# Substitutions in a nanobody against a resolvase/invertase-type recombinase catalytic domain-containing protein

Target sequence, possibly a single domain of the protein: MIESVVALLMFVNAEIKEARLQENMAGCLRGKRHAERQFSESVTYKCWKGSAELEDNIDGSKSIKKLIIE

Starting nanobody (VHH): QVQLQESGGGLVQPGGSLRLSCAASGFLDRYDTLSWVRQAPGEGREWVSSILVIDDGTYYADSVKGRFTIARDNVKNTLYLLMDSLKSDDTAVYYCAREELSRSGRLPDYWGQGTQVTVSS

Co-folded model of the target and the binder:
């Protein structure tokens, strides 16, 4: 199912390596570590709002199956 | 490449107001986020506020909510931070930032040079 979501994207060497659902954009932005400078230059995080295809996990939670990036 | 230039900082008394501006070049993408981030001496950078290009949604850190307003002017391609009720804790260098997401997933982040805001009696 494709839904509108907020996702925290993890980039390694400018490639998306992980996308985690977030409850809302305000929380994502508040928790994002874009001011954090202890991380390697090759790893960054972004809060993203857009469409994604979701899948169910075994525990009943949901995960992003596919980001719909236009 | 993309150039960001902040201005409008200065010395103000507690309770005062300032308007910061950030002139930006280039076209914005629908997934871009425009942000203000600040850094006080001896501390890490702290997120202040963001506006999303996709829906113009605005978001604020709890420490500035109700006192600061983020806005942008599409005609002038300028990002603003309107700061009211300034406190000594707001003393910092303020940076504007543009966070992109391209179709390929590459994300160059662009930061300005910063503008100093000093709040002291």
């Amino acid at each position: 199912m494709i839904e509108s979501v907020v996702a925290l994207l993890m980039f390694v060497n400018a490639e998306i390596k992980e996308a985690r659902l977030q409850e809302n954009m305000a929380g994502c932005l508040r928790g994002k570590r874009h001011a954090e400078r202890q991380f390697s230059e090759s790893v960054t995080y972004k809060c993203w709002k857009g469409s994604a295809e979701l899948e169910d996990n075994i525990d009943g939670s949901k995960s992003i199956k596919k980001l719909i990036i236009e | 490449q993309v150039q960001l230039q902040e201005s409008g900082g200065g010395l103000v008394q507690p309770g005062g107001s300032l308007r910061l501006s950030c002139a930006a070049s280039g076209f914005l993408d629908r997934y871009d986020t425009l942000s203000w981030v600040r850094q006080a001496p001896g501390e890490g950078r702290e997120w202040v506020s963001s506006i999303l290009v996709i829906d113009d949604g605005t978001y604020y850190a709890d420490s500035v909510k109700g006192r600061f307003t983020i806005a942008r002017d599409n005609v002038k391609n300028t990002l603003y931070l309107l700061m009211d009720s300034l406190k000594s804790d707001d003393t910092a260098v303020y940076y504007c930032a543009r966070e992109e997401l391209s179709r390929s997933g590459r994300l160059p982040d662009y930061w300005g040079q910063g503008t100093q805001v000093t709040v002291s009696s």

The site combined a helical patch of the target (M25, A26, L29, K32), strand residues (F11, K46, W48, K49) and the chain's end (I69, E70). At the start, the binder's CDR1 lay against target W48, I69 and E70, its CDR2 against the helical patch and K49, and its CDR3 across the site from K32 to E70.

All structures and binding outcomes here were computed, not measured. Residues are numbered sequentially along each chain, not by an antibody scheme.

## L28I

L28I scored below the starting design. Binder L28, in CDR1, had no stable contact with the target, so the contacts do not explain why moving a side-chain branch left the mutant without a reliable pose.

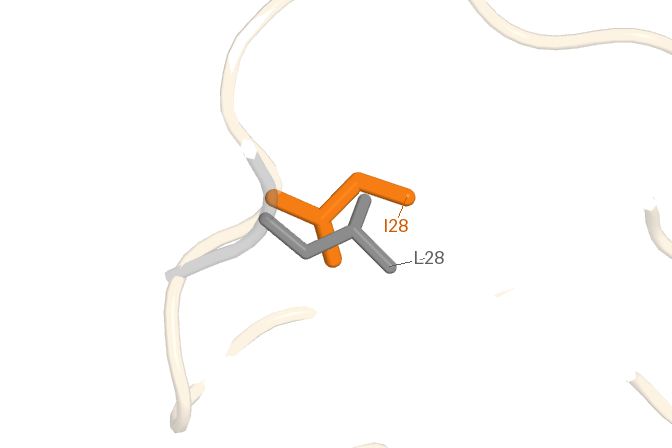
Binder L28I, with no target residue near enough to draw; close-ups show old side chains in gray, new ones in orange and target residues in blue. In every panel, a dashed line is a polar contact in that particular model; some don't hold up in repeat predictions, and the text doesn't count them.

## R30K+Y31H+L101Y

R30K+Y31H+L101Y was a poorer predicted binder than the start. Binder R30 had formed a salt bridge with target E70, while binder Y31 and L101 shared target W48 and I69. Lysine kept the charge, but histidine and tyrosine may have fitted that hydrophobic surface less well. The mutant's placement was uncertain.

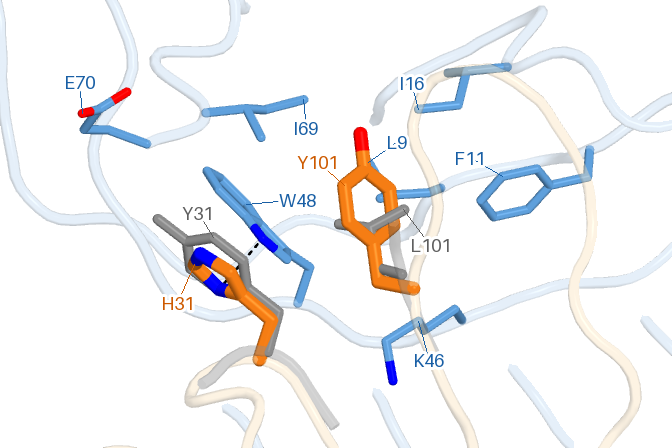
Binder L101Y and Y31H near target F11, W48, I69 and E70.

## Y59L+E99D+L101V

Y59L+E99D+L101V came out behind the start in the prediction. It shortened the binder side chains that reached the target's helical patch (Y59), K32 (E99) and F11 (L101). Lost reach is a plausible cause, though no dependable pose emerged and no single substitution can be blamed.

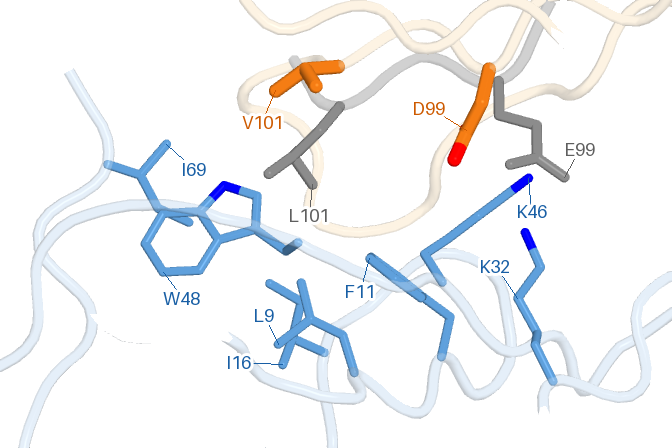
Binder L101V and E99D, laid onto the earlier pose, near target F11, K32, K46 and W48.

## Y59V

Y59V alone was expected to hurt binding relative to the start. The CDR2 tyrosine had rested on target M25, A26 and L29. Valine is hydrophobic but probably too short to cover this helical surface, and the mutant could not be placed reliably.

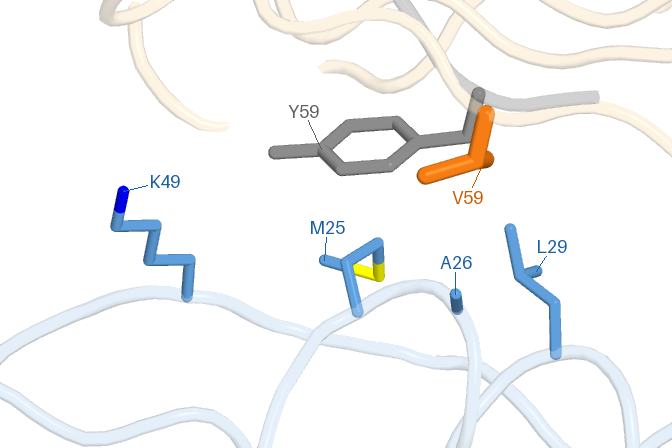
Binder Y59V beside target M25, A26 and L29.

## Y31F+S50F

Y31F+S50F scored below the start. Binder position 31 lost its hydroxyl while keeping the ring that had met target W48 and I69. Binder S50, in CDR2, had only grazed target L29, and phenylalanine may have crowded that spot. The unsettled pose left both explanations open.

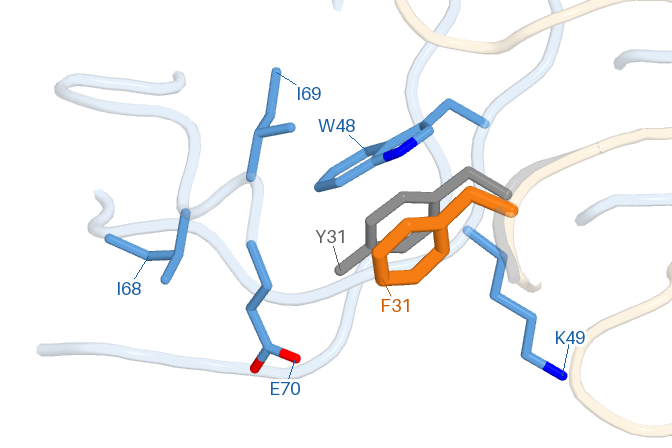
Binder Y31F, laid onto the earlier pose, near target W48, I69 and E70.

## T33V+D109G

The prediction put T33V+D109G behind the start. Binder T33 in CDR1 had brushed target C47, and binder D109 in CDR3 had no lasting contact. These sparse contacts explain little, although removing a hydroxyl or adding a flexible glycine could have altered the loops. No clear pose resulted.

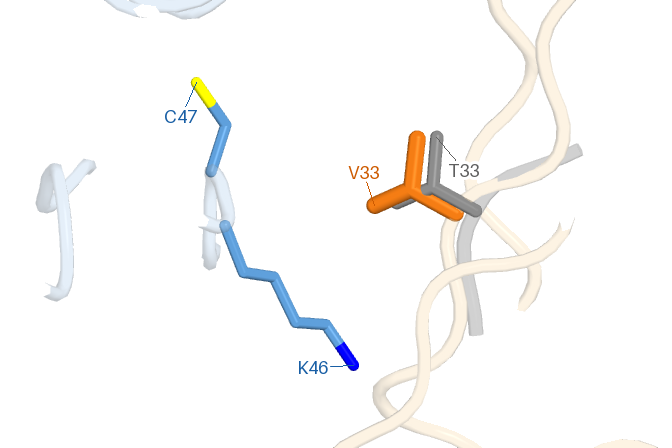
Binder T33V beside target K46 and C47.

## Y31R

Y31R made a poorer predicted binder than the start. A flexible, charged side chain replaced the CDR1 ring lying on target W48 and I69, and the pose became uncertain. This single substitution suggests that the hydrophobic pair suits an aromatic partner better.

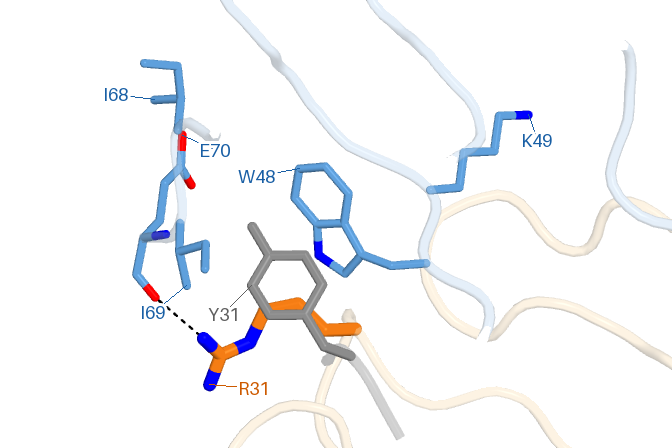
Binder Y31R near target W48, K49 and I69.

## R103S

R103S scored above the start and became the best design so far. The CDR3 arginine had leaned on target E70 without a salt bridge, whereas serine made no persistent contact. Losing a contact does not explain the gain; perhaps a smaller residue let the loop settle more easily.

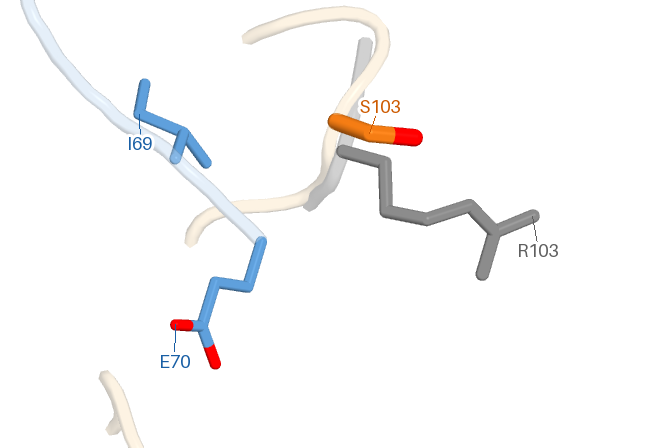
Binder R103S near target I69 and E70.

## D55P

Added to the R103S design, D55P was expected to hurt binding greatly. Binder D55, in CDR2, had formed a salt bridge with target K49. Proline removes the charge and restricts the backbone, and either effect could account for the lack of a credible pose.

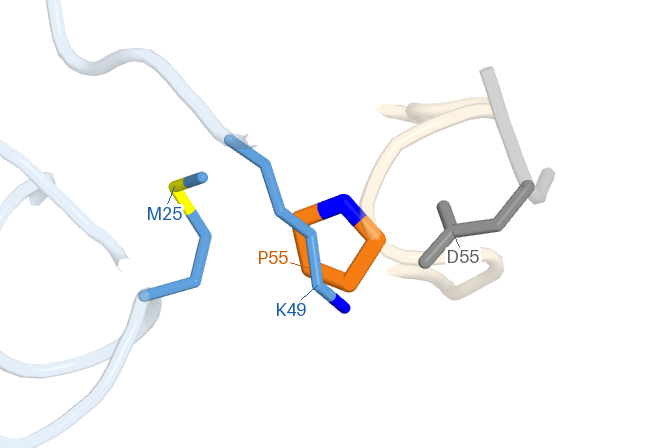
Binder D55P, laid onto the earlier pose, near target M25 and K49.

## Y31F+S50R+E99M

Y31F+S50R+E99M scored far below the R103S design. In that design, binder Y31 hydrogen-bonded to the backbone of target E70, and binder E99 paired with target K32. The mutant lacked both hydroxyl and acid, and added a bulky charge at a position beside target L29. Any of these may have contributed to its unresolved placement.

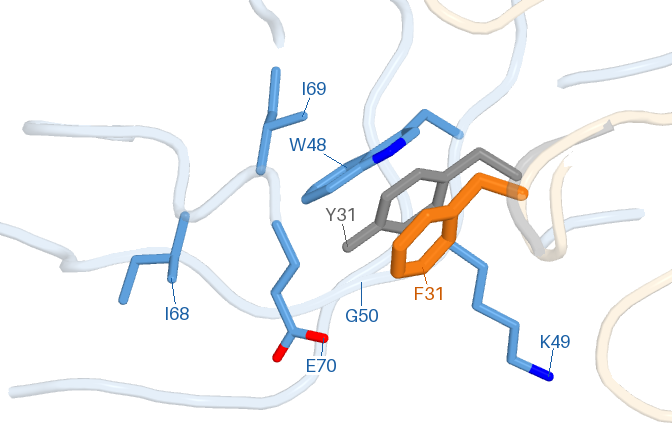
Binder Y31F, laid onto the earlier pose, with target W48, I69 and E70.

## Y59F+E99R+E100K

Y59F+E99R+E100K was a much poorer predicted binder than the R103S design. Two CDR3 acids near target K32 and K46 became bases, probably turning attraction into repulsion. Binder Y59 also lost its hydroxyl, so charge was not tested alone, and the pose was too doubtful to interpret.

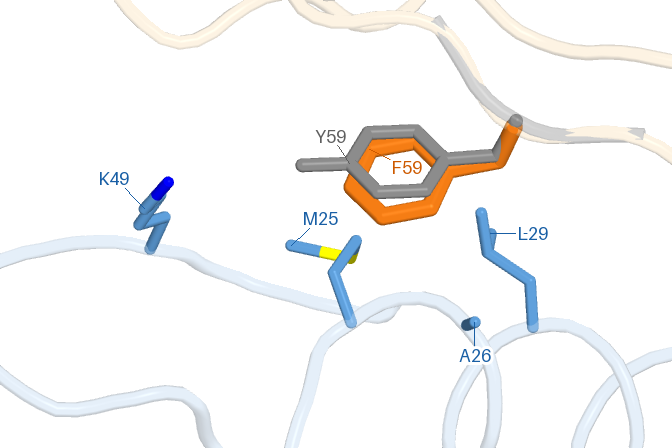
Binder Y59F, laid onto the earlier pose, beside target M25, A26 and L29.

## E100S+G105L+P108S

E100S+G105L+P108S came out far ahead of the R103S design in the prediction, and all three CDR3 substitutions were kept. Binder G105 had only skimmed target F11 and A14, but leucine nestled against target I16 and I69. Neither new serine held a contact.

Elsewhere, binder L107 gained packing with target F11 and a backbone-to-backbone hydrogen bond with target A14. Binder R30 gained packing with target E70, while binder L101 let go of target I69. Covering more hydrophobic surface with leucine is a likely contribution, but the serines may also have helped reshape the loop.

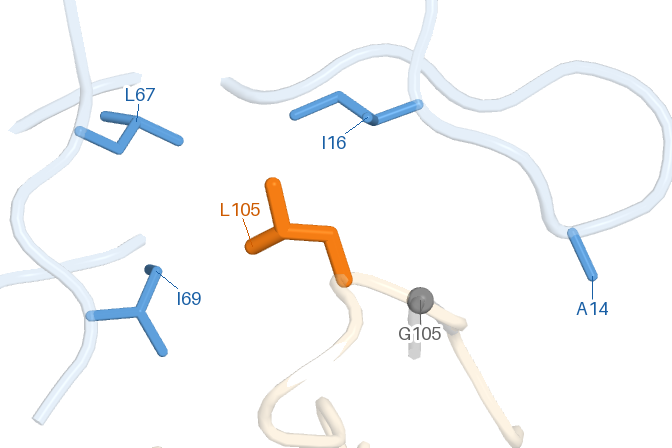
Binder G105L among target A14, I16, L67 and I69.

## L28I with the revised CDR3

Tried on this new background, L28I scored above the best design so far and was carried forward. Neither side chain engaged the target steadily. Binder Y59 lost contact with target A26, and binder E99 no longer sat near the like-charged target E36. The same substitution had scored below the start, so its effect was probably indirect and dependent on context.

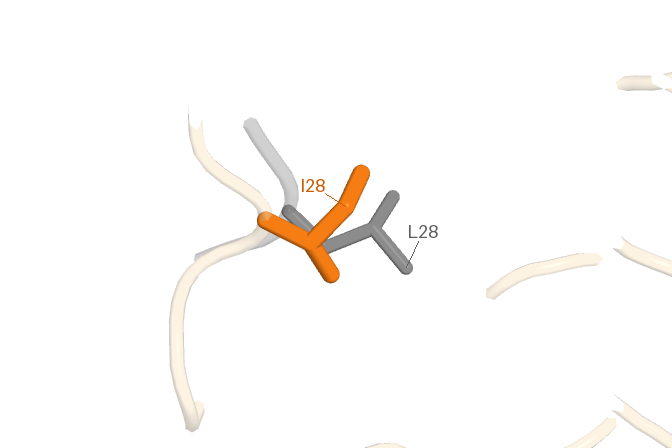
Binder L28I, with no target residue close enough to show.

## L52Y+Y59H+S103F

L52Y+Y59H+S103F fell far behind the best design so far in the prediction. Binder positions 52 and 59 both kept target M25, but lost target K49 and L29, respectively. Binder F103 reached target I69 and E70, while binder L101 shifted from target K46 to W48 and binder Y31 lost its backbone hydrogen bond to target K46. The new packing apparently could not offset the disruption.

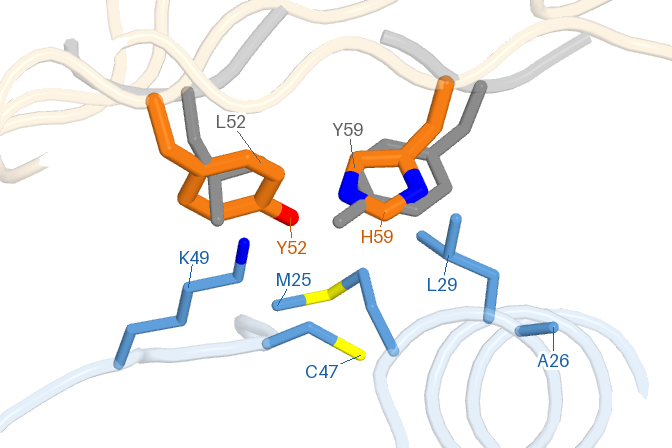
Binder L52Y and Y59H near target M25, L29 and K49.

## R106H

R106H scored about level with the best design so far and was not kept. The CDR3 arginine's salt bridge with target E15 gave way to a histidine that lay against target A14 and hydrogen-bonded to its backbone. The two arrangements seemed to be of similar worth.

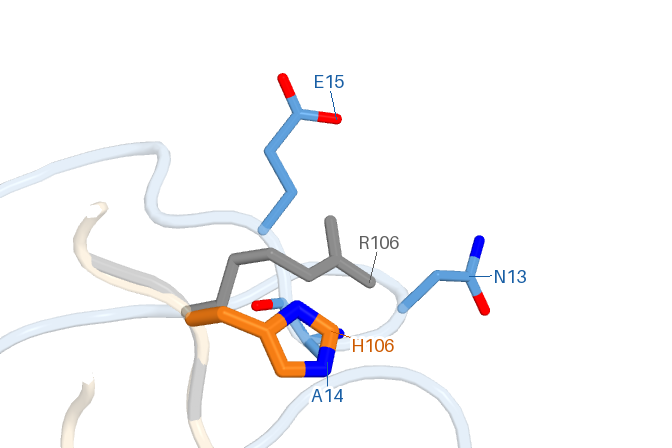
Binder R106H beside target N13, A14 and E15.

## D55E+L105F

D55E+L105F gave a much poorer predicted binder than the best design so far. Binder E55 retained the salt bridge with target K49, and binder F105 added target W48 and L67 to I16 and I69. Binder L101 also gained target W48, while binder L52 lost target K49. The contacts do not readily explain the drop, though either larger side chain may have strained the fit.

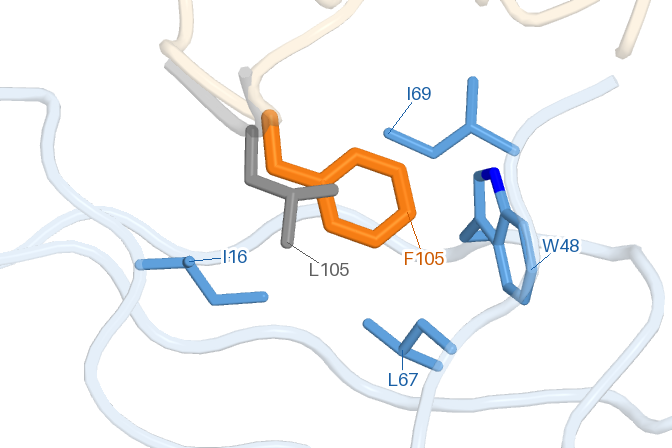
Binder L105F among target I16, W48, L67 and I69.

## D32L+L105V

D32L+L105V scored far below the best design so far. Valine at binder position 105 may have been too short to span target I16 and I69, while D32L removed a CDR1 acid that lightly touched target K46. Their effects were not separated, and the pose was unreliable.

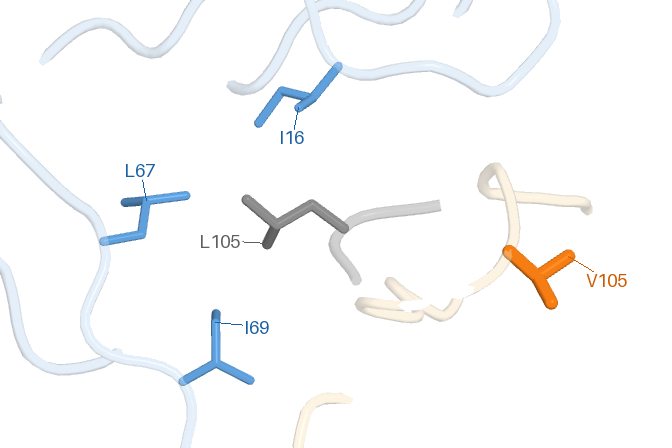
Binder L105V, laid onto the earlier pose, near target I16, L67 and I69.

## L52Y+I54V+L101Y

Against the best design so far, L52Y+I54V+L101Y was expected to hurt severely. Binder L52 and I54 had both met target K49, and binder L101 had lain on target F11 and K46. No convincing pose remained. Each tyrosine had appeared in an earlier losing mutant, hinting at limited room, but neither was tested alone.

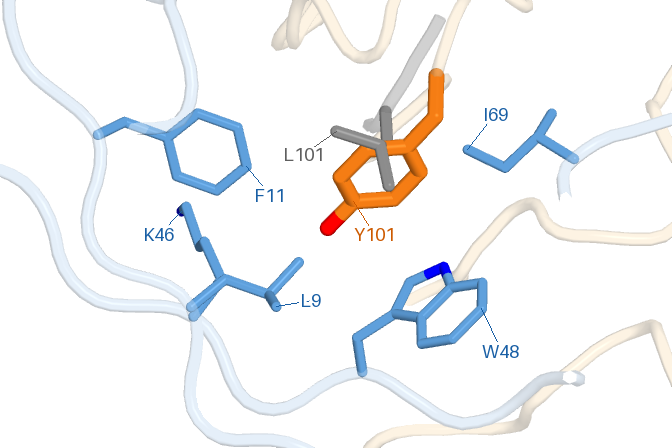
Binder L101Y near target F11, K46 and W48.

## L52I+D109L

L52I+D109L was a better predicted binder than the best design so far, and both substitutions were kept. Binder I52 stayed on target M25 but gave up K49, and binder L109 just reached target T44. Binder Y59 regained target A26, and binder E99 gained packing with target K46. The benefit may have come from this resettling, prompted by either substitution.

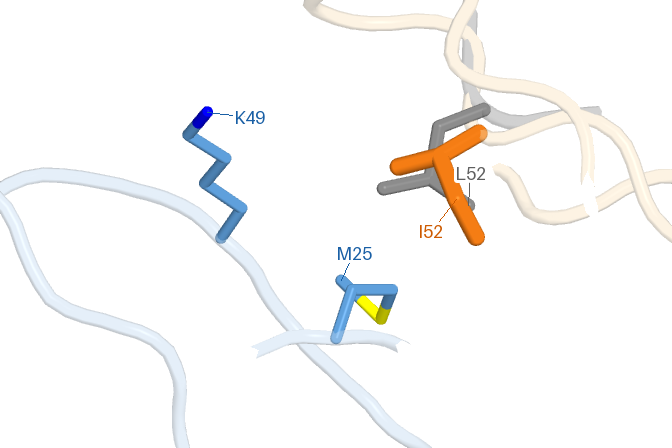
Binder L52I beside target M25 and K49.

## L28I+L52I+E100S+R103S+G105L+P108S+D109L

The best design overall carried these substitutions and came out far ahead of the start, with a confidently predicted interface.

Final sequence: QVQLQESGGGLVQPGGSLRLSCAASGFIDRYDTLSWVRQAPGEGREWVSSIIVIDDGTYYADSVKGRFTIARDNVKNTLYLLMDSLKSDDTAVYYCARESLSSSLRLSLYWGQGTQVTVSS

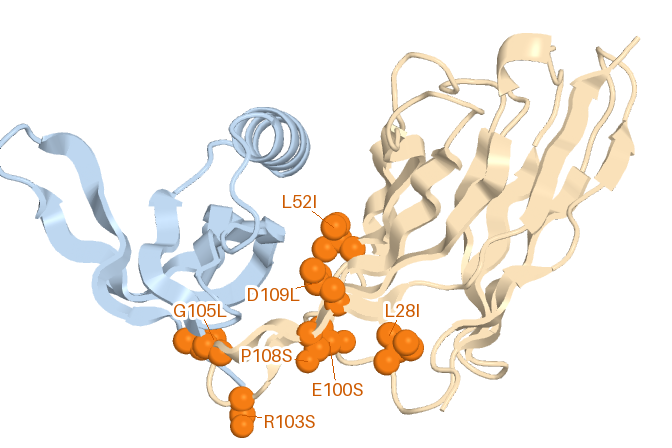
The whole final complex, with the target in pale blue, the binder in pale orange and side chains that differ from the start as orange spheres.

## What this target wants from a binder

The predictions favor medium-sized aliphatic side chains in CDR3: binder L105 on target I16, L67 and I69, and binder L101 and L107 on target F11, with the L107 backbone bonded to target A14. They favor tyrosine at binder position 31, against target W48, and at 59, across target M25, A26 and L29. Binder I52 and framework W47 complete the cover of that helical patch.

Complementary charges accompany this packing in the model. Binder D55 and E99 pair with target K49 and K32, and binder R30 and R106 with target E70 and E15, although histidine served about equally at 106.

The predictions argue against arginine at binder position 31, proline at 55 and valine at 59, and prefer serine to arginine at 103. More tentatively, since the evidence came from combined substitutions, they discourage replacing binder E99, putting tyrosine at 52 or 101, and exchanging L105 for valine or phenylalanine.